# Design review: a minibinder against dynein light chain

Target, dynein light chain: MEPGRSSADLLSPRQAIIKNVDLSEDGQADALLLTAEALTNFHENKDIAHFIKRGFEQKYGGVWHCIAGRDFGTYVTHEATNFIYFYMDGVAVLLYKCG

Starting binder: QKKKKELKKFLEQLASALVQFLKLFKKKNKGKNIKKLEKKGIKKVVDRYRKKAKKEGVNVSEKEVKKDVEKLMKEEVKKSQ

Here is the predicted structure of the unmutated complex.
Amino acid sequence: MEPGRSSADLLSPRQAIIKNVDLSEDGQADALLLTAEALTNFHENKDIAHFIKRGFEQKYGGVWHCIAGRDFGTYVTHEATNFIYFYMDGVAVLLYKCG
Amino acid sequence: QKKKKELKKFLEQLASALVQFLKLFKKKNKGKNIKKLEKKGIKKVVDRYRKKAKKEGVNVSEKEVKKDVEKLMKEEVKKSQ
Repeated sequence: MEPGRSSADLLSPRQAIIKNVDLSEDGQADALLLTAEALTNFHENKDIAHFIKRGFEQKYGGVWHCIAGRDFGTYVTHEATNFIYFYMDGVAVLLYKCG
Repeated sequence: QKKKKELKKFLEQLASALVQFLKLFKKKNKGKNIKKLEKKGIKKVVDRYRKKAKKEGVNVSEKEVKKDVEKLMKEEVKKSQ
């Protein structure tokens, strides 16, 4: 099946979907804004993930982990109120605090 | 000149992300007043934009950026309807 949605996504407003979340309202906004910045400035998923992880560590402290990409499953242990899993512009982002 | 064009695109991308966040939040929290969250989100966008602009040698007032963000958000909402 050819995805006609990818052309529509390029022409439409930024798309975001929160799949699973245990994070404050301010944290959720920060995650989406950081990701928007990362997607604007970087193309490689590792650079996107690194930028988001660093941004959260700088603002909130502690050790954060971030995975960015497509088509991956997740199962992680996270500190309470420090987890978000979402999509932005077709990129899946897992961000959580552990350690 | 190229830096100003890139900065404008950056602001547009941040404003779009904020609009999308507020839509998702309102959908999950039906009936909640989101004006306080919206105001906080706008300040986050303004602060991020001004920080990046300053690093690139462009100083802009908070008031002017806020006005631009609010305009972009209204345009983004219209595109989504």

All structures and binding effects described here came from computation, not measurement.

## 1. E6→K

Binder E6, in helix 1, had no stable contact with the target. The E6→K mutant was predicted to bind about as well as the starting design, which remained the baseline. K6 also found no partner, although binder Q20 gained contact with target R14. The charge reversal probably lay too far from the interface to matter.

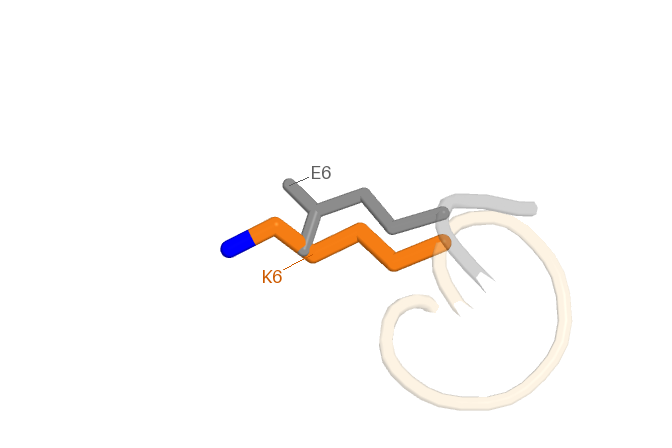
E6→K, with the old side chain gray and the new one orange; target residues, blue in the close-ups, are too distant to appear here. Each close-up shows one of several predicted models, with close polar atoms joined by dashes; the text follows the consensus of the predictions, so the two can differ.

## 2. V45→I

Binder V45, in helix 2, rested against target L33. V45→I made no appreciable difference to predicted complex formation and was not kept. Isoleucine met the same leucine, while binder E76 lost contact with target P13. The extra carbon reached no new partner, so either branched side chain seemed adequate.

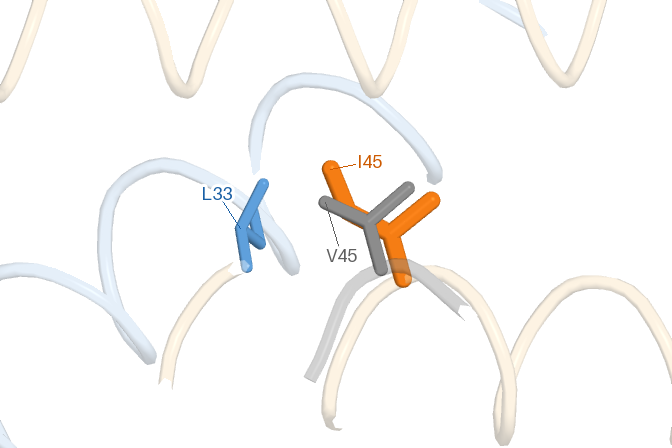
V45→I beside target L33.

## 3. L37→F

Binder L37, in helix 2, only grazed target E25. With L37→F, modelled target engagement was comparable to the baseline, so leucine stayed. The ring lay against E25; binder Q20 gained contact with target R14, and binder E76 left target P13. An aromatic ring probably had little to gain beside a charged glutamate.

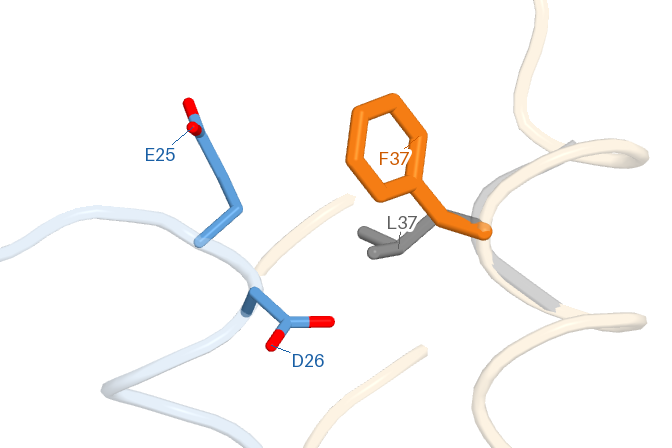
L37→F with target E25 and D26.

## 4. L14→M

Binder L14, in helix 1, made glancing contact with target L33, A36 and E37. The L14→M mutant was expected to bind about as well as the baseline and was set aside. Methionine settled against all three, and binder A17 met target R14. The cost of ordering a flexible side chain may have offset the closer fit.

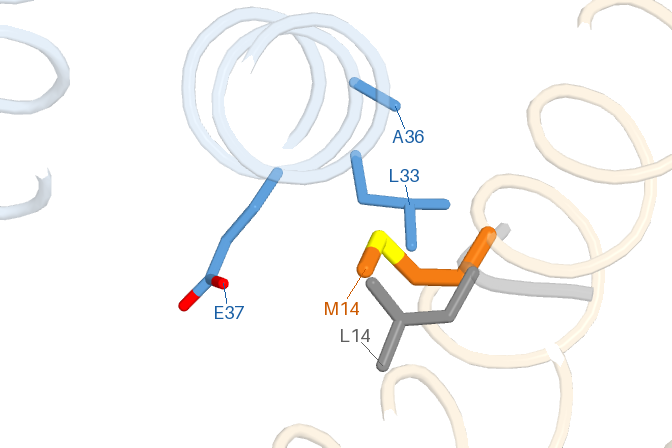
L14→M with target L33, A36 and E37.

## 5. Q13→S

Binder Q13, in helix 1, lay against target R14 and hydrogen-bonded to it through both backbone and side chain. Q13→S brought a predicted gain in complex formation, and this mutant became the baseline.

Serine kept a hydrogen bond to R14 and added bonds to target T40 and the backbone of target A36. A hydroxyl can both donate and accept hydrogen bonds, and on so short a side chain it probably fitted between the target's loop and helix, linking the binder to both.

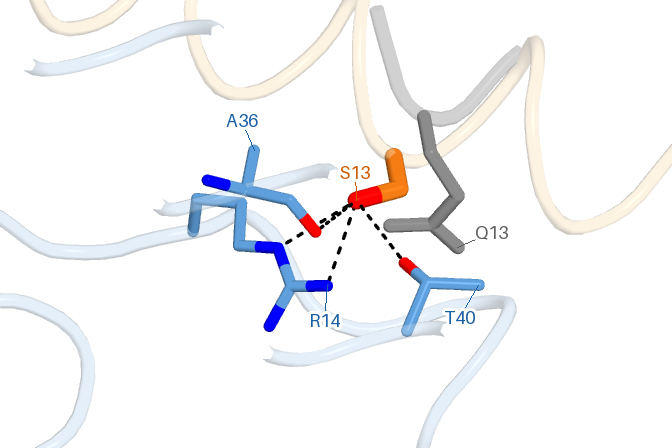
Q13→S with target R14, A36 and T40.

## 6. S16→T

Binder S16, in helix 1, touched target R14 and hydrogen-bonded to its backbone. With S16→T, computed engagement was reduced relative to the baseline, and serine was retained. Threonine still touched R14 but lacked the bond. Binder Q20 bonded to that backbone instead and lost its packing against target A16. The added methyl apparently disturbed the local arrangement, but the contacts did not establish what caused the decline.

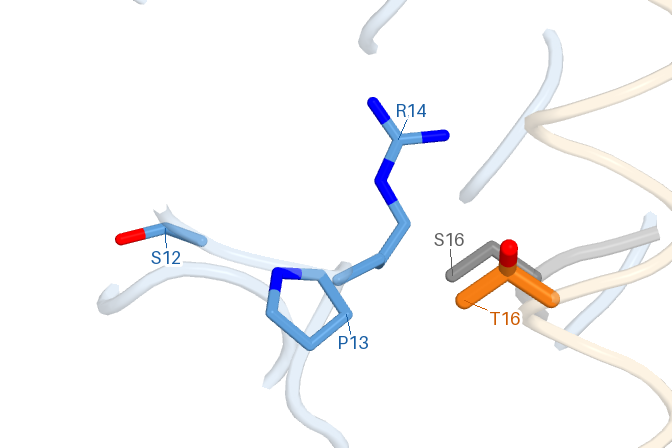
S16→T with target S12, P13 and R14.

## 7. L24→V

Binder L24, in helix 1, covered A16 and I18 on a target strand. The L24→V mutant was predicted to bind worse than the baseline and was dropped. Valine reached only I18, and a new hydrogen bond from binder K28 to that residue's backbone did not make up the difference. Valine was probably too short to span this nonpolar patch.

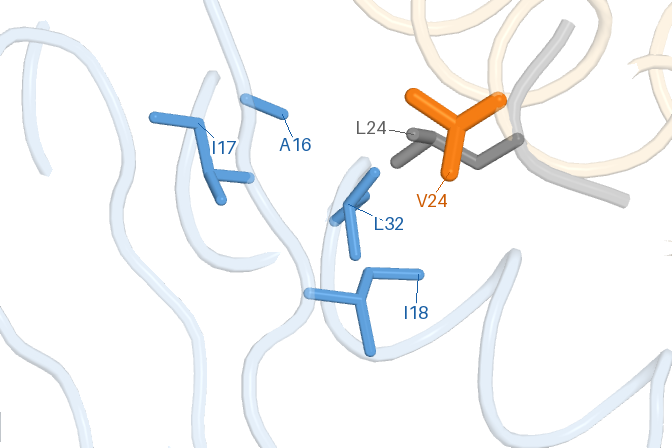
L24→V with target A16, I17, I18 and L32.

## 8. L24→S and G41→R

Binder L24 spanned target A16 and I18, while binder G41, in helix 2, brushed target L33. Together, L24→S and G41→R caused a large loss in predicted complex formation, and neither was kept.

The mutant could not be placed reliably on the target, leaving its contacts unknown. Serine may have given up nonpolar packing, or arginine may have crowded a spot where glycine allowed close approach. The pair did not separate these possibilities.

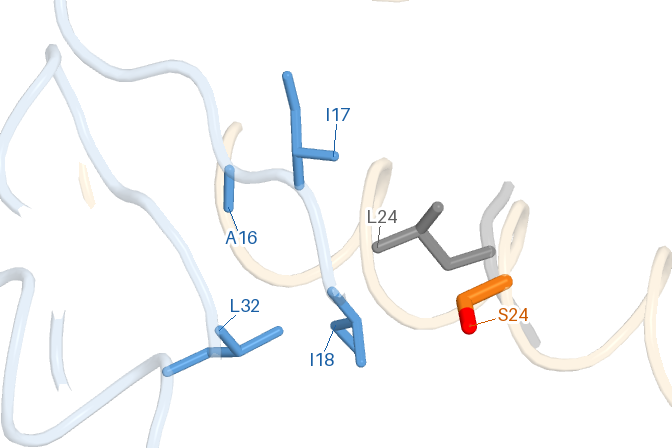
L24→S with target A16, I17, I18 and L32.

## 9. L24→M

L24→M put an unbranched side chain in place of the binder leucine lying over target A16 and I18. Predicted engagement was comparable to the baseline, which stayed unchanged. Methionine held both contacts and also reached target I17. Set beside the valine result, this suggested that covering both A16 and I18 mattered, whereas reaching I17 added little.

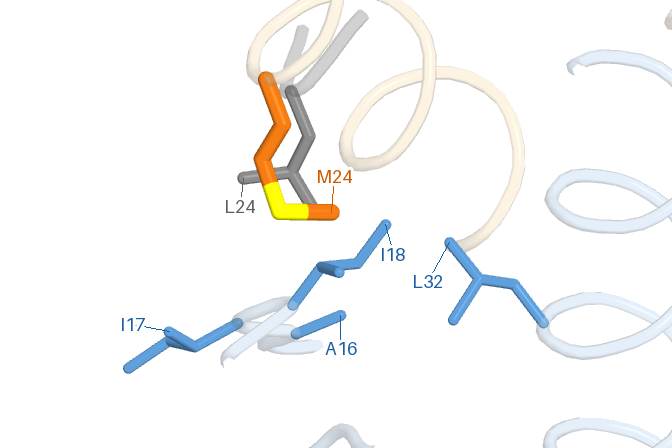
L24→M with target A16, I17, I18 and L32.

## 10. F10→V and F21→Q

In binder helix 1, F10 leaned on target E37, and F21 sat against target Q28, A29 and L32. The mutant carrying F10→V and F21→Q was predicted to bind far worse than the baseline and was discarded.

No dependable model of the complex emerged. Replacing the ring over A29 and L32 with a polar amide plausibly removed a hydrophobic anchor, although the smaller side chain at position 10 could also have contributed.

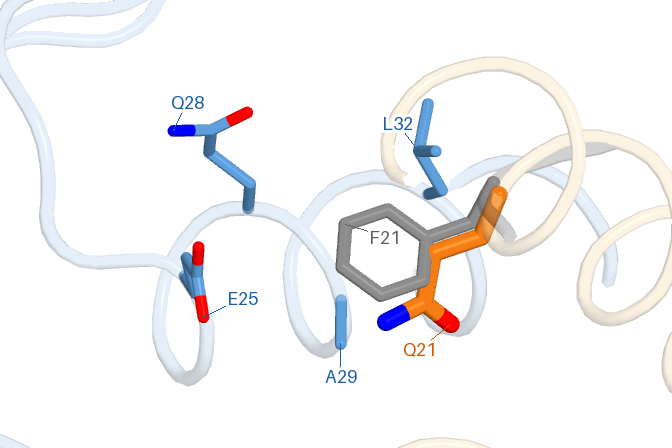
F21→Q with target E25, Q28, A29 and L32.

## 11. K40→E and K44→F

In binder helix 2, K40 formed a salt bridge with target D26. Binder K44 bridged to target D26 and D30, lay along A29, D30 and L33, and sat near the like charge of target K59. The computed consequence of K40→E with K44→F was a large loss in complex formation, so both lysines stayed.

E40 still touched D26, and F44 met target D30, L33 and L34, but the salt bridges were gone. Binder L14 and L18 gained contacts on the target helix, while binder S16 and Q20 lost some along target R14 to A16. Removing two positive charges and adding a negative one probably suited this acidic patch poorly, though neither mutation was tested alone.

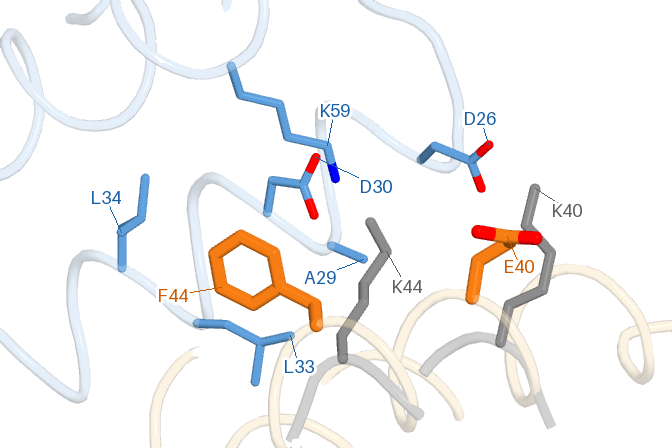
K40→E and K44→F with target D26, A29, D30, L33, L34 and K59.

## 12. A17→E and F21→R

Binder A17, in helix 1, lightly touched target R14, L32, L33, A36 and M88, and binder F21 rested on target Q28, A29 and L32. With A17→E and F21→R, modelled engagement fell far below the baseline, and the pair was rejected.

The binding orientation was too uncertain to yield contacts. Both mutations put charges into largely nonpolar surroundings, where shedding their water would probably be costly. Either or both could have been responsible.

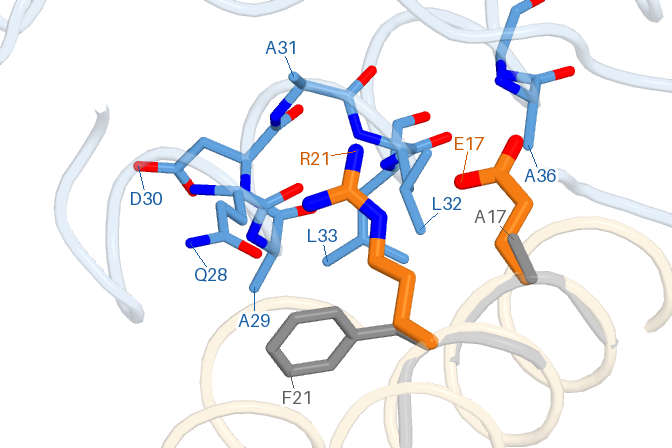
A17→E and F21→R, overlaid on the earlier design's pose, with target residues including Q28, A29, L32, L33 and A36.

## 13. L24→I and K40→R

Binder L24 contacted target A16 and I18, and binder K40 paired with target D26. The mutant combining L24→I and K40→R was predicted to bind better and became the baseline.

Isoleucine preserved both strand contacts. Arginine kept the D26 salt bridge, packed against that residue and added a bridge to target E25. Binder Q20 shifted some of its packing from target A16 to R14. Arginine's broad charged group may have helped by spanning neighboring acids, or isoleucine may have fitted the strand better; neither could be credited alone.

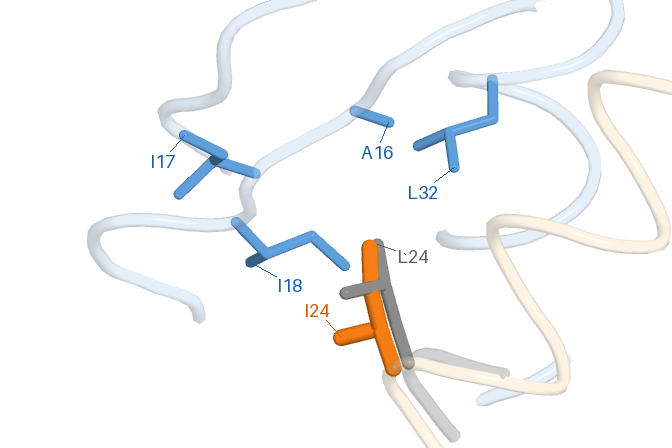
L24→I with target A16, I17, I18 and L32.

## 14. S16→I and F25→M

Binder S16 touched target P13 and R14 and bonded to the R14 backbone, while binder F25, also in helix 1, lay against target E25. S16→I with F25→M left predicted complex formation essentially unchanged, and neither was adopted.

I16 had no persistent contact, and M25 only skimmed target I18, E25 and Q28. Binder N29 gained a hydrogen bond to E25 as binder R40 lost its bridge there. Target R14 also lost its bond to binder S13 and its packing with binder Q20. The contacts did not explain why these losses were tolerated, but the S16 hydrogen bond appeared dispensable in this combination.

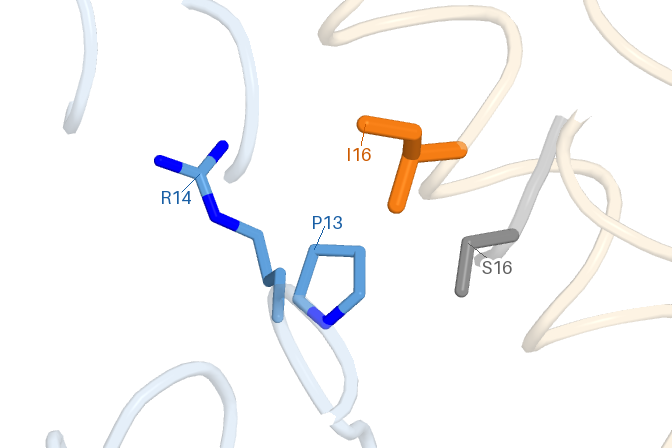
S16→I with target P13 and R14.

## 15. A17→G and R40→Y

Binder A17 sat just within reach of target R14, L32, L33, A36 and M88, and binder R40 bridged target E25 and D26. With A17→G and R40→Y, computed engagement was greatly reduced, and the baseline stood. No trustworthy bound arrangement was found. Glycine may have loosened helix 1 and left a cavity, while tyrosine lacked the charge for salt bridges. Their separate effects remained unknown.

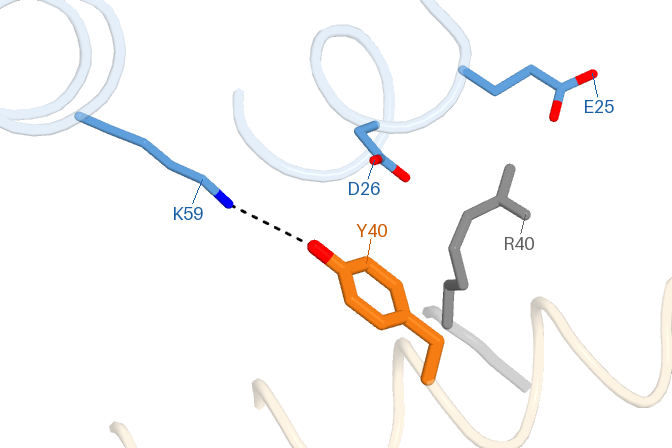
R40→Y with target E25, D26 and K59.

## 16. K32→R

Binder K32, in the loop after helix 1, had no lasting target contact in this baseline. The K32→R mutant was predicted to bind about equally well and was not carried forward. Arginine formed a salt bridge with target E25. That bridge may have added little because it came from a loop and reached an acid already paired with binder R40.

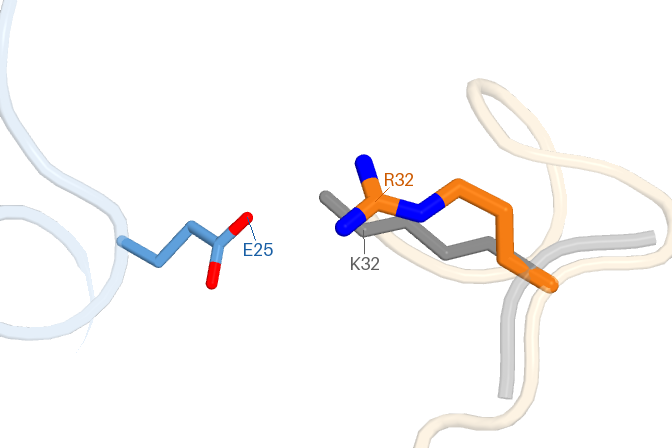
K32→R beside target E25.

## 17. F10→L and F25→Q

Both binder rings lay against target glutamates, F10 on E37 and F25 on E25. F10→L with F25→Q produced a gain in predicted complex formation, and both entered the baseline.

Leucine maintained the E37 contact, and glutamine hydrogen-bonded to target Q28, as did binder K28. Binder Q20 regained its packing on target A16, and binder F21 extended to target E25. Meanwhile, binder R40 lost its E25 bridge and its packing on target D26, and binder K44 lost its D26 bridge. These polar parts of the target apparently did not need aromatic partners. The new bonds to Q28 may have helped, but the two mutations were not tested separately.

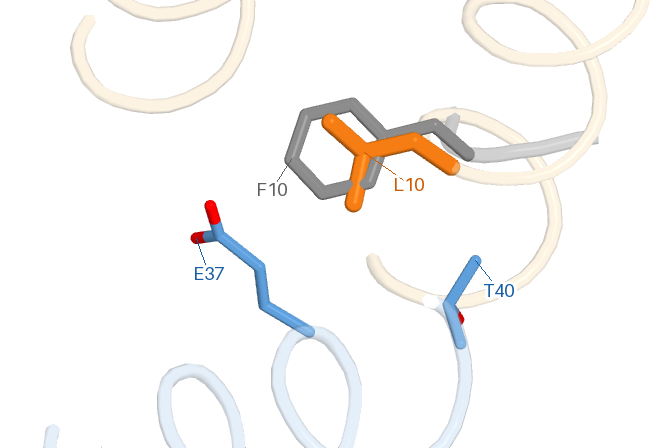
F10→L with target E37 and T40.

## 18. Q20→Y

Binder Q20, in helix 1, ran along target R14, Q15 and A16 and hydrogen-bonded to the A16 backbone. With Q20→Y, predicted engagement dropped sharply relative to the baseline, so glutamine stayed. Tyrosine still touched R14 and Q15 but lost both the packing and the bond at A16. Its bulky ring probably could not reproduce the fit of a flexible amide against the strand's backbone.

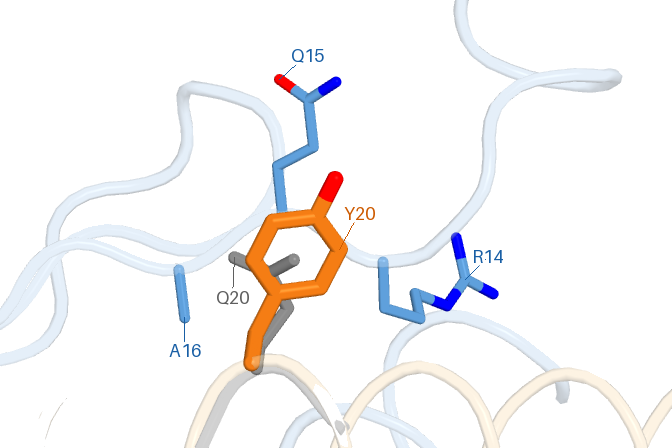
Q20→Y with target R14, Q15 and A16.

## 19. Q25→R and K44→N

Binder Q25 hydrogen-bonded to target Q28. Binder K44 stretched across target D26, A29, D30 and L33, forming a salt bridge with D30 close to target K59. The mutant with Q25→R and K44→N was expected to bind about as well as the baseline and was not kept.

R25 retained the Q28 bond and added packing and a salt bridge with target E25. N44 hydrogen-bonded to D30 and touched L33. Binder R48 gained a D30 bridge and an L33 contact, but approached K59 and stopped packing on target E37. Binder Q20 lost its packing on target A16, and binder K28 its bond to Q28. Gains and losses may have cancelled, with R48 taking over part of the lysine's role.

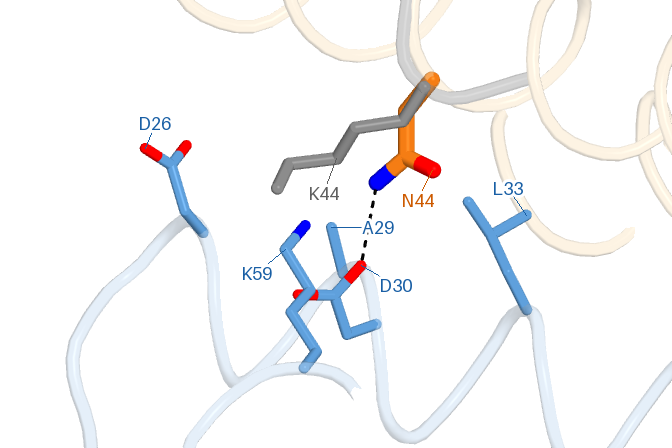
K44→N with target D26, A29, D30, L33 and K59.

## The final design

The best design was mutant 17, which carried F10→L, Q13→S, L24→I, F25→Q and K40→R. It was predicted to bind far better than the starting design, and its interface was modelled with confidence.

Final binder: QKKKKELKKLLESLASALVQFLKIQKKKNKGKNIKKLEKRGIKKVVDRYRKKAKKEGVNVSEKEVKKDVEKLMKEEVKKSQ

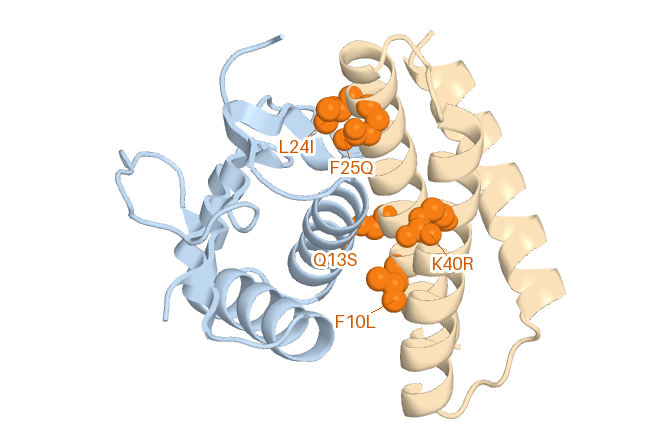
The whole final complex, with the target pale blue, the binder pale orange and the side chains that differ from the start shown as orange spheres.

## What this target wants from a binder

Along the target's R14 loop and the adjoining strand, the predictions favored closely fitting polar side chains on binder helix 1. Single mutations gave the clearest evidence: serine was preferred to glutamine at 13, and glutamine strongly preferred to tyrosine at 20. Serine also outperformed threonine at 16, although isoleucine was tolerated there alongside F25→M.

For the nonpolar surfaces, the predictions favored a side chain at binder position 24 long enough to cover target A16 and I18, as isoleucine, leucine and methionine were. They also supported keeping a small alanine at 17 and phenylalanine at 21, near target L32, though that evidence came only from paired mutations. Either valine or isoleucine served at 45, against target L33.

Around the target's acidic helix, the favored design placed binder R40, K44 and R48 opposite D26, D30 and E37, with binder L10 on E37 and a hydrogen-bonding side chain at 25 facing target Q28. Asparagine was tolerated at 44 alongside Q25→R, when R48 paired with D30 instead.

The predictions argued against short side chains at 24, tyrosine at 20, and combinations that put charge at 17 and 21 or removed the positive charge at 40. Extra contacts alone, as at binder positions 14, 32 and 37, brought no predicted benefit.